# A Helical Minibinder on the Surface of a CZB Domain-Containing Protein

The surface covered by the binder lay across neighboring helices of a CZB domain-containing protein from Betaproteobacteria. Leucine, methionine, valine and phenylalanine side chains formed a nonpolar strip, bordered by polar and charged residues, many of them acidic. A 75-residue minibinder laid two helices along it.

Target sequence: MGFFGSSREVEALREQVKRLEHSLDSERHANGELRAEIEAQARECEQARERVGMFESLFKQLTVYSGSLTDVQRTFEALAANLTEEKVAAAKSTDSADQSAAAIDSISGSLDRLAGETRETAGSVQQLNQRAGQIGGIVQLIREIADQTNLLALNAAIEAARAGEQGRGFAVVADEVRKLAERTATATNEISDLVTAIQGETGKTQVTIEALSDKASAAAEDGRTARESMGDLCALARQMAAVMQGAAVRSFVELAKFDHLIFKMEVYRAVAGHSDKTASELSSHTSCRLGKWYNEGQGKSFGHLPAYRALDVPHAKVHTSGKQALELAAGGRFDEAVHALEQMESGSADVMRSLQELSEHAHP

Starting binder sequence: SDELYDALLYMIFREMVNRAEELARQMKREGKSKKRVKRYIQHWITLAEYLLERQAKTEKGRKKIRRLMRRLDNV

The two are predicted to dock like this:
């Protein structure tokens, strides 16, 4: 290596070093900018992760809130069931009162007949007493005849004794007539005692009949009061049943509203990934409580109301759109799932409006 | 939820009391005797107390509804 080759080589190396230093400084600056960009993106990613974590926590709290809605739902369900039970009991009370009123009318009719029969019996007993009194008068006359016959026979016996032996046949006859008169007097005394006993018994019977008549009249008055009370009971039972009917309908409307709030909550939880529920596990608009009431239940009695007729289409839309949102979300089609949720909420607003109108036309 | 149930029950009993008062006032306007009006109110109280004992879930709720029913003492 000569000295000139060494000098030329030193200058070429210096120029190469200078180019390498510029290239190194350029790479260091580009590296610094890339590192700053990576750090900025890392901060943005961390912030996004924190926001996602916050939303996940908020959706977990919706499960707790859903529990509170379920408690309210159970309260309205229990109230609606109990009001229906009390309405049935009120109808049974009305039937019992009607049966009691009919029984009281039958008893009052029987008491009126009893009063008539008692009056007829009192008339017969009065006639019996009067006839016994007539017999008493006849017996007294026979007693007087017997006493007079006894005296006549005594006088005839005295005259037969005065005639001595020639009057002996007359004396026997006179004594026999006297004995017959005494037997007649004894028999009439016995009959007179029987007549007195009969009049005593008719007097007792008359007192008993008057007491029976008084009891019958008092019972008839009690019957009229009881019948009036049965009429009052019927009116009360009908009034209470009307209040219970209105309250039962209003309670069912609120229950149906809560059922759909809970249905929508489950759809939102499943779309957000906080539930494993599938579209096939969601109820249809015909299999839910409102759907059964509408198609198979007491809802048919409201078929004349515009609010009832307006209910079916938006109700079907709620269930159909809710199922569709779940299917779309399961397929990763989240923008279309949000559109289905918008349709579900639109149908829900119409359902809530129609239910509210229905409850306003329910009469107590 | 027993407290919510009894709050709803109170509103039902309030409607029942209001209707009972209106009917009692109507009976008075029709010239019904004081004895007849008292008998109606007594029947109403008997039925309402039976319903209250069956339906109320809390003693506080029963007491509050009984206080409401005492409005009929003034009829």
């Amino acid at each position: 290596m000569g000295f000139f080759g060494s000098s030329r080589e030193v200058e070429a190396l210096r120029e190469q070093v200078k180019r390498l230093e510029h290239s190194l400084d350029s790479e260091r600056h580009a590296n610094g900018e890339l590192r700053a960009e990576i750090e900025a993106q890392a901060r943005e990613c961390e912030q996004a992760r924190e926001r996602v974590g916050m939303f996940e926590s908020l959706f977990k709290q919706l499960t707790v809130y859903s529990g509170s809605l379920t408690d309210v739902q159970r309260t309205f369900e229990a109230l609606a069931a109990n009001l229906t039970e009390e309405k049935v009991a009120a109808a049974k009370s009305t039937d019992s009162a009607d049966q009691s009123a009919a029984a009281i009318d039958s008893i009052s009719g029987s008491l009126d007949r009893l009063a008539g029969e008692t009056r007829e019996t009192a008339g017969s007993v009065q006639q019996l007493n009067q006839r016994a009194g007539q017999i008493g008068g006849i017996v007294q006359l026979i007693r007087e005849i017997a006493d007079q016959t006894n005296l006549l026979a005594l006088n005839a016996a005295i005259e037969a004794a005065r005639a001595g032996e020639q009057g002996r046949g007359f004396a026997v006859v006179a004594d026999e007539v006297r004995k017959l008169a005494e037997r007649t007097a004894t028999a009439t005394n016995e009959i007179s005692d029987l007549v007195t006993a009969i009049q005593g018994e008719t007097g007792k019977t008359q007192v008993t009949i008057e007491a029976l008549s008084d009891k019958a009249s008092a019972a008839a008055e009690d019957g009229r009061t009881a019948r009036e009370s049965m009429g009052d009971l019927c009116a009360l039972a009908r009034q209470m049943a009307a209040v219970m009917q209105g309250a039962a309908v209003r309670s069912f409307v609120e229950l149906a509203k809560f059922d759909h709030l809970i249905f929508k909550m489950e759809v939102y939880r499943a779309v957000a990934g906080h539930s494993d529920k599938t579209a096939s596990e969601l109820s249809s608009h015909t299999s839910c409580r409102l759907g059964k009431w509408y198609n198979e239940g007491q809802g048919k009695s409201f078929g004349h109301l515009p609010a009832y007729r307006a209910l079916d289409v938006p109700h079907a839309k709620v269930h159909t759109s809710g199922k569709q949102a779940l299917e779309l979300a399961a397929g990763g089609r989240f923008d279309e799932a949000v559109h289905a949720l918008e349709q579900m909420e639109s149908g829900s607003a119409d359902v809530m409006r129609s239910l509210q109108e229905l409850s306003e036309h329910a009469h107590p | 939820s027993d407290e919510l149930y009894d709050a709803l029950l109170y509103m039902i009993f309030r409607e029942m009391v209001n209707r009972a008062e209106e009917l009692a006032r109507q009976m008075k306007r029709e010239g019904k005797s004081k004895k007849r009006v008292k008998r109606y109110i007594q029947h109403w109280i008997t039925l309402a107390e039976y319903l209250l004992e069956r339906q109320a879930k809390t003693e506080k709720g029963r007491k509050k509804i009984r206080r409401l029913m005492r409005r009929l003492d003034n009829v």

All structures and changes in binding described here were computed, not measured. Each design was made from, and compared with, the best one so far, called the working design.

## Design 1: E15A, R19K and R39S

Binding was evaluated for E15A, R19K and R39S together, which were predicted to hurt it severely. On the binder's first helix, Glu15 had formed a salt bridge with target Arg250, and Arg19 had rested against target Gln239 and Val243. On the second, Arg39 had paired with target Glu228.

The variant could not be placed reliably on the target. Alanine and serine cannot form salt bridges, so lost charge pairing was a plausible cause, though no single mutation could be blamed. The starting sequence remained the working design.

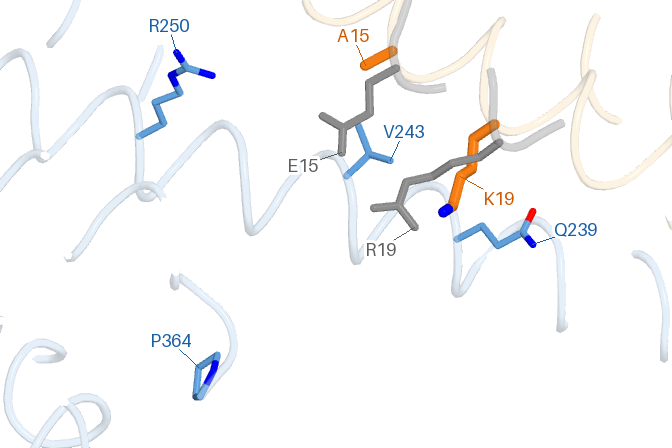
R19K and E15A beside target Gln239, Val243 and Arg250, with old side chains in gray, new ones in orange and target residues in blue. Only one of the repeated predictions is pictured each time, with dashes for its possible hydrogen bonds; the text follows the consensus of the predictions, so the two can differ.

## Design 2: Y5R and L47M

Predicted binding by the Y5R and L47M variant trailed that of the working design by a wide margin. Binder Tyr5, on the first helix, had covered target Thr75, Ala78 and Leu79 while hydrogen bonding to Asn82. Binder Leu47, on the second, had met target Leu236 and Met240.

No dependable bound arrangement emerged. A charged, flexible arginine may have been a poor substitute for a ring on this largely nonpolar patch, but its effect was not separated from that of L47M. Neither mutation was kept.

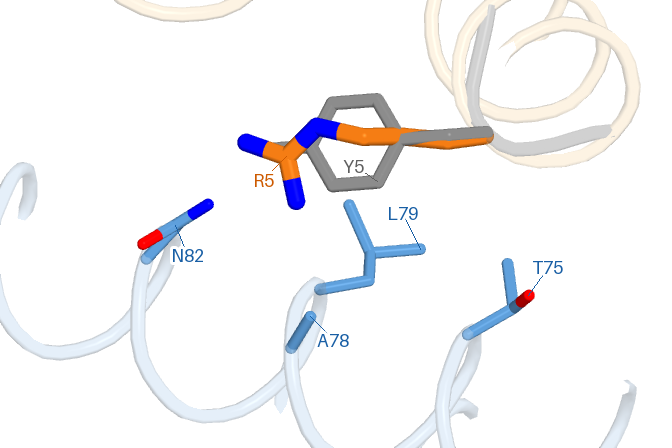
Y5R, laid onto the earlier design's pose, with target Thr75, Ala78, Leu79 and Asn82.

## Design 3: I12V

After I12V, the binder showed a predicted gain in affinity over the working design. Ile12, on the binder's first helix, had touched target Leu79, Leu83 and Ala247. Valine, also branched and nonpolar but one carbon smaller, stayed against Leu83 and Ala247 and let go of Leu79.

The contacts alone did not explain the gain, although a smaller side chain may have let the helix settle more comfortably. I12V entered the working design.

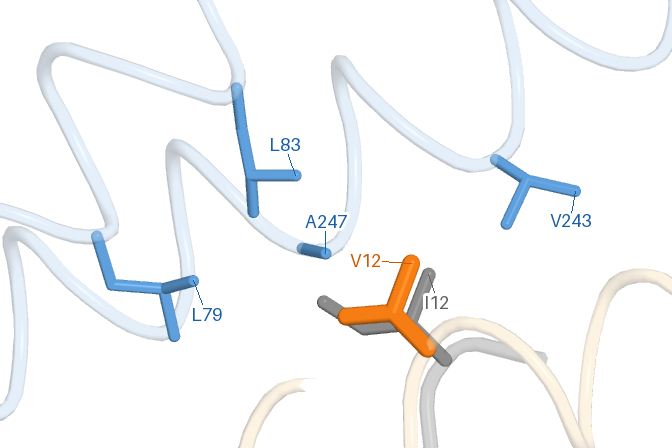
I12V among target Leu79, Leu83, Val243 and Ala247.

## Design 4: L51Y and R54K

For L51Y with R54K, the computed verdict on binding was strongly unfavorable. On the binder's second helix, Tyr51 lay against target Glu86 and Met244, as leucine had. Lys54 preserved arginine's salt bridge with Glu86 and also leaned on that residue. Farther away, binder Arg19 lost contact with target Val243.

Such modest changes did not account for so large a decline. The bulkier tyrosine may have fitted poorly, but it was not tested alone. Both mutations were set aside.

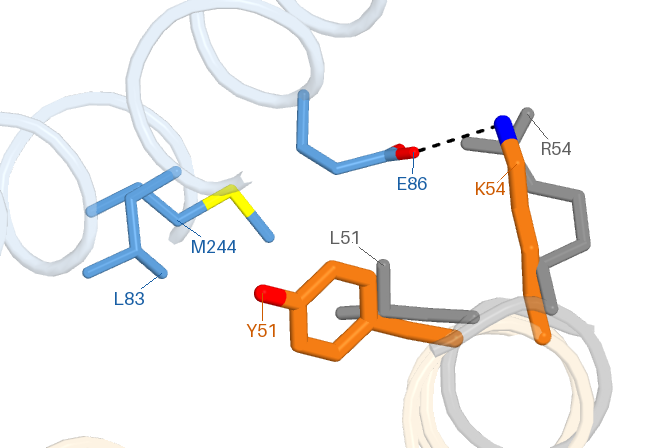
L51Y and R54K near target Leu83, Glu86 and Met244.

## Design 5: M16Q

When M16Q was evaluated, it greatly impaired modelled binding. Met16, on the first helix of the working design, had nestled against target Met240 and Val243. With glutamine there, the binder's position became uncertain.

Glutamine is close to methionine in size, so polarity was the likelier problem: an amide pressed against nonpolar side chains sheds water without gaining hydrogen bonds in return. The working design was unchanged.

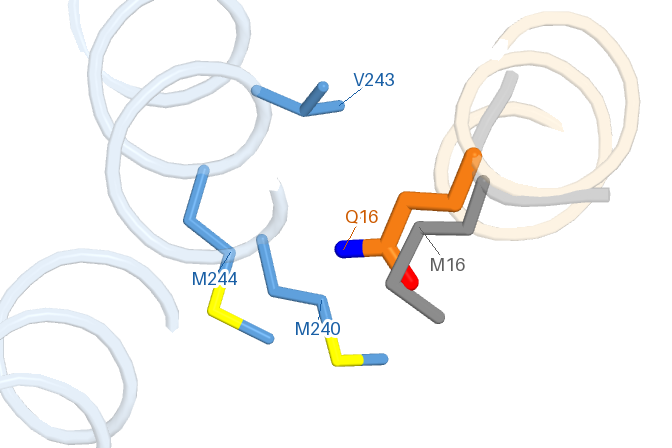
M16Q facing target Met240, Val243 and Met244.

## Design 6: M16L and A48L

Binding by the M16L and A48L variant was predicted to surpass that of the working design. Binder Leu16 took over methionine's contacts with target Met240 and Val243. On the second helix, Ala48 had only grazed Met240, and Leu48 found no consistent partner on the target.

Nearby contacts shifted. Binder Val12 exchanged target Ala247 for Met244, and target Gln239 gained a hydrogen bond from binder Arg19 and packing from Trp44. Binder Tyr40 and Gln55 eased away from target Leu236 and Glu86, respectively, though the hydrogen bond to Glu86 survived. Leu16 may have offered a less flexible nonpolar surface, or Leu48 may have braced the binder's fold. Both were carried forward, their shares unresolved.

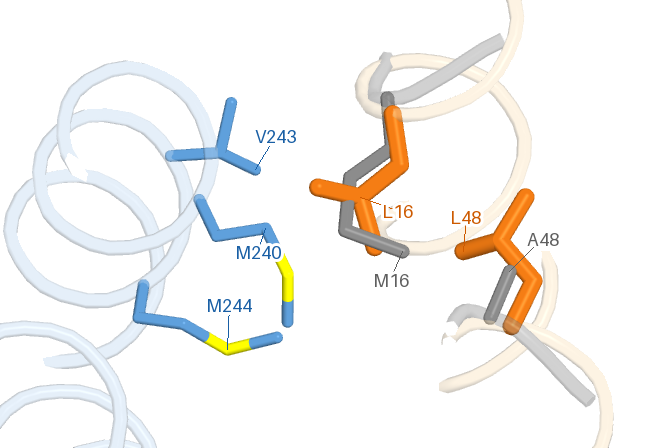
M16L and A48L with target Met240, Val243 and Met244.

## Design 7: L8I and L47F

With L8I and L47F, the binder was expected to lose much of its affinity relative to the working design. Leu8, on its first helix, had fitted against target Phe76 and Leu79, and Leu47 against target Leu236 and Met240.

The variant yielded no trustworthy complex. Both replacements were nonpolar, which pointed to shape: isoleucine branches closer to the backbone than leucine, and phenylalanine needs more room. Either could have been responsible, and neither was retained.

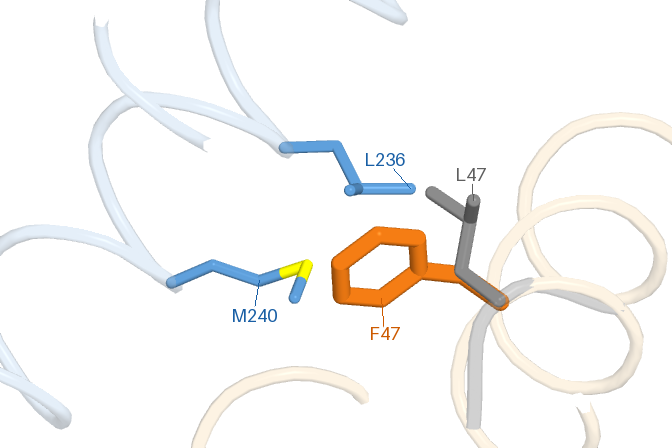
L47F, superimposed on the earlier design's pose, beside target Leu236 and Met240.

## Design 8: L8R

In the case of L8R, the predicted effect on binding was highly unfavorable. Binder Leu8 had occupied the hydrophobic patch at target Phe76 and Leu79, whereas the arginine variant had no well-defined seat. Burying a charge against those side chains probably cost too much, and the added length may have compounded it. Leu8 stayed.

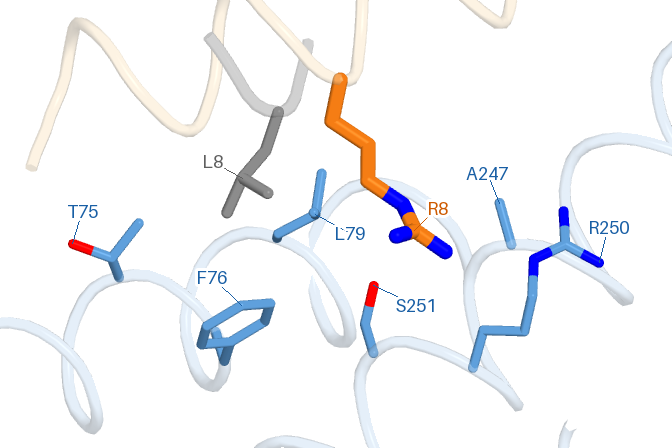
L8R with target Thr75, Phe76, Leu79, Ala247, Arg250 and Ser251.

## Design 9: R19V

Binding was computed for R19V, which weakened it sharply. Binder Arg19 had hydrogen bonded to target Gln239 and lain along Val243, but the contacts of valine could not be established.

Valine is short, lacks a polar tip and is less at home in a helix. The result suggested that this position needed a long side chain able to reach Gln239. The mutation was dropped.

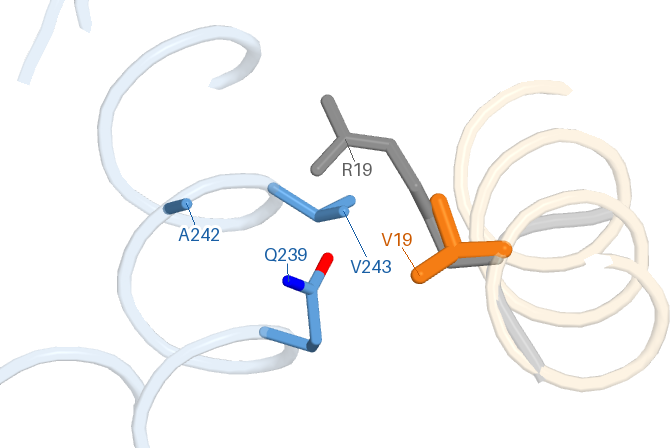
R19V, laid onto the earlier design's pose, near target Gln239, Ala242 and Val243.

## Design 10: W44K

Modelled binding by the W44K variant fell far behind that of the working design. Trp44, on the binder's second helix, had spread across target Leu236, Gln239 and Met240. With lysine, no convincing binding mode remained. A narrow, charged chain presumably could not replace the broad indole ring over this mostly nonpolar surface, and tryptophan was retained.

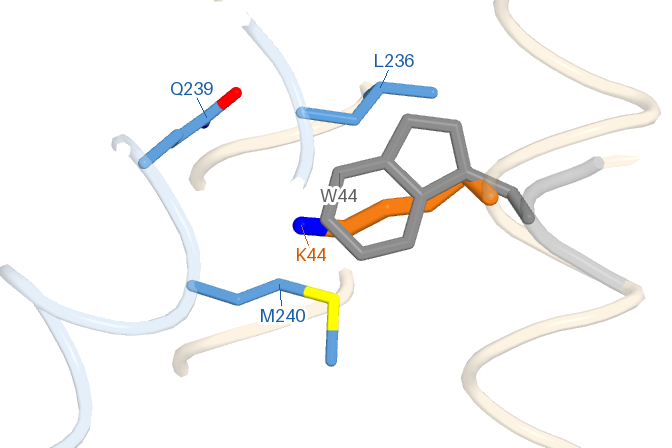
W44K opposite target Leu236, Gln239 and Met240.

## Design 11: M27Y and L51H

After M27Y and L51H, the binder showed a large loss in predicted affinity. Met27, on its first helix, had only brushed target Asp232, while Leu51 had sat against target Glu86 and Met244.

The new contacts could not be assigned with confidence. Its closer involvement made position 51 the likelier source, perhaps because a polar ring suited the site less than leucine, but M27Y could not be excluded. Neither mutation went forward.

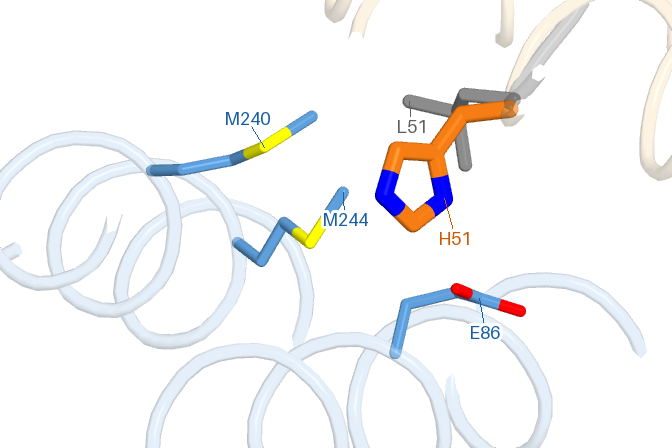
L51H beside target Glu86, Met240 and Met244.

## Design 12: Y5L, R39K and L51V

Taken together, Y5L, R39K and L51V drew a very unfavorable binding prediction. Binder Tyr5 had combined packing around target Leu79 with a hydrogen bond to Asn82. Binder Arg39 had paired with target Glu228 and hydrogen bonded to Ser229, and binder Leu51 had reached target Glu86 and Met244.

The variant's placement was unresolved. Leucine lacks tyrosine's ring and hydroxyl, lysine offers fewer hydrogen bond donors than arginine, and valine is shorter than leucine. Any of these might have mattered, and the working design stood.

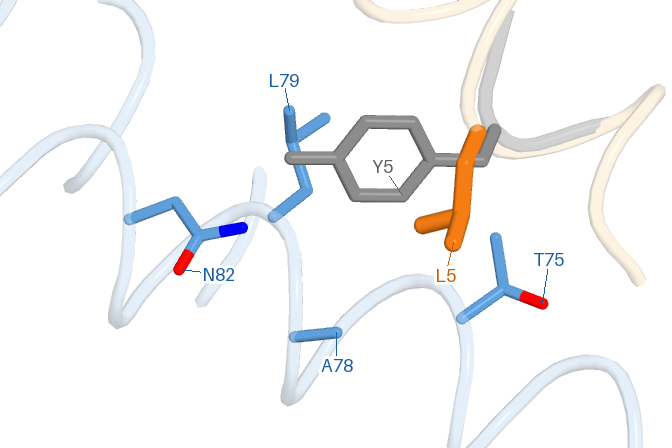
Y5L, overlaid on the earlier design's pose, with target Thr75, Ala78, Leu79 and Asn82.

## Design 13: R19K, Y40L and Q55H

Binding was evaluated for R19K, Y40L and Q55H, which together were predicted to help it. Binder Lys19 rested on target Gln239, without arginine's hydrogen bond or its contact with Val243. On the second helix, Leu40 settled against target Asp232 and Leu236, which tyrosine had merely skimmed. Binder His55 lay against target Asn82 and Glu86, keeping glutamine's hydrogen bond to Glu86 but not the one to Asn82.

Binder Arg54 also gained a salt bridge with target Glu85, while binder Val12, Leu47 and Leu51 lost some nonpolar contact. A closer fit at position 40 or the new charge pair may have outweighed the losses, but no mutation was isolated. All three joined the working design.

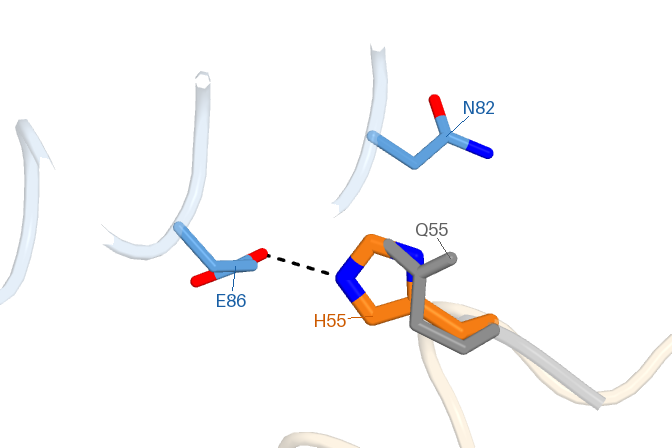
Q55H next to target Asn82 and Glu86.

## Design 14: H43Q, L47M and H55Q

Predicted binding by the H43Q, L47M and H55Q variant resembled that of the working design. On the binder's second helix, His43 had leaned on target Leu233, whereas Gln43 only grazed target Leu236. Met47 kept leucine's contact with target Met240, and Gln55 restored the hydrogen bond to target Asn82.

Binder Leu51 regained target Met244, while binder Arg54 lost its salt bridge with target Glu85. The mutations may have been individually mild or may have offset one another. None was adopted.

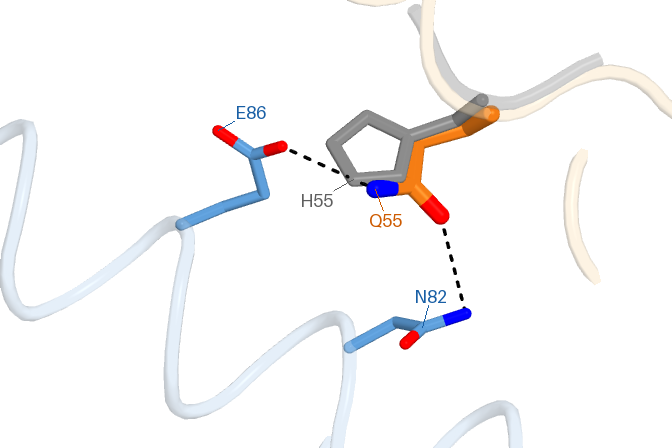
H55Q next to target Asn82 and Glu86.

## The resulting binder

Design 13 was the best overall, with predicted binding far better than that of the start. It carried I12V, M16L, R19K, Y40L, A48L and Q55H, and its interface was modelled with confidence.

Final binder sequence: SDELYDALLYMVFRELVNKAEELARQMKREGKSKKRVKRLIQHWITLLEYLLERHAKTEKGRKKIRRLMRRLDNV

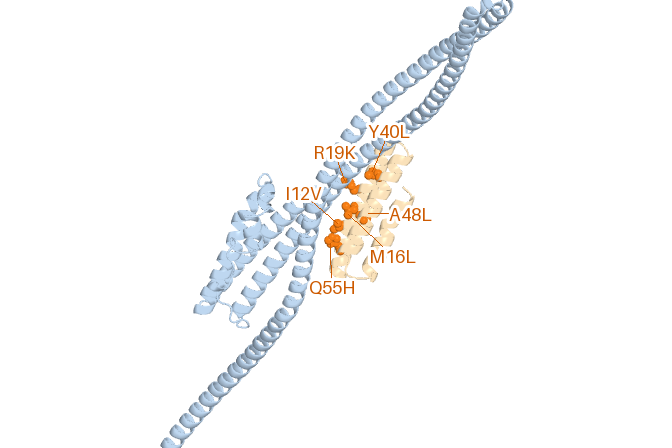
The whole final complex, with the target in pale blue, the binder in pale orange and side chains that differ from the start as orange spheres.

## What the target wanted from a binder

The predictions favored a closely fitted nonpolar core. On the binder's first helix, this meant Tyr5 and Leu8 around target Leu79, a compact Val12 against target Leu83, and Leu16 against target Met240 and Val243. On the second, Leu40, the broad Trp44 and Leu47 covered the stretch from target Leu236 to Met240. Methionine was tolerated at position 47 in one combination. Every design that replaced Leu51 fared much worse, though always with other mutations present.

Around that core, the favored side chains were polar and complementary. Binder Glu15 faced target Arg250, binder Arg36, Arg39 and Arg54 met the acidic borders, a long lysine or arginine at position 19 reached target Gln239, and histidine or glutamine at position 55 hydrogen bonded to target Glu86.

The clearest predicted liabilities were arginine at position 8, glutamine at 16 and lysine at 44, each placing polarity in the core, and a short valine at 19. Combined mutations also cautioned, less directly, against removing the border salt bridges, replacing Tyr5, or putting rings at positions 47 and 51.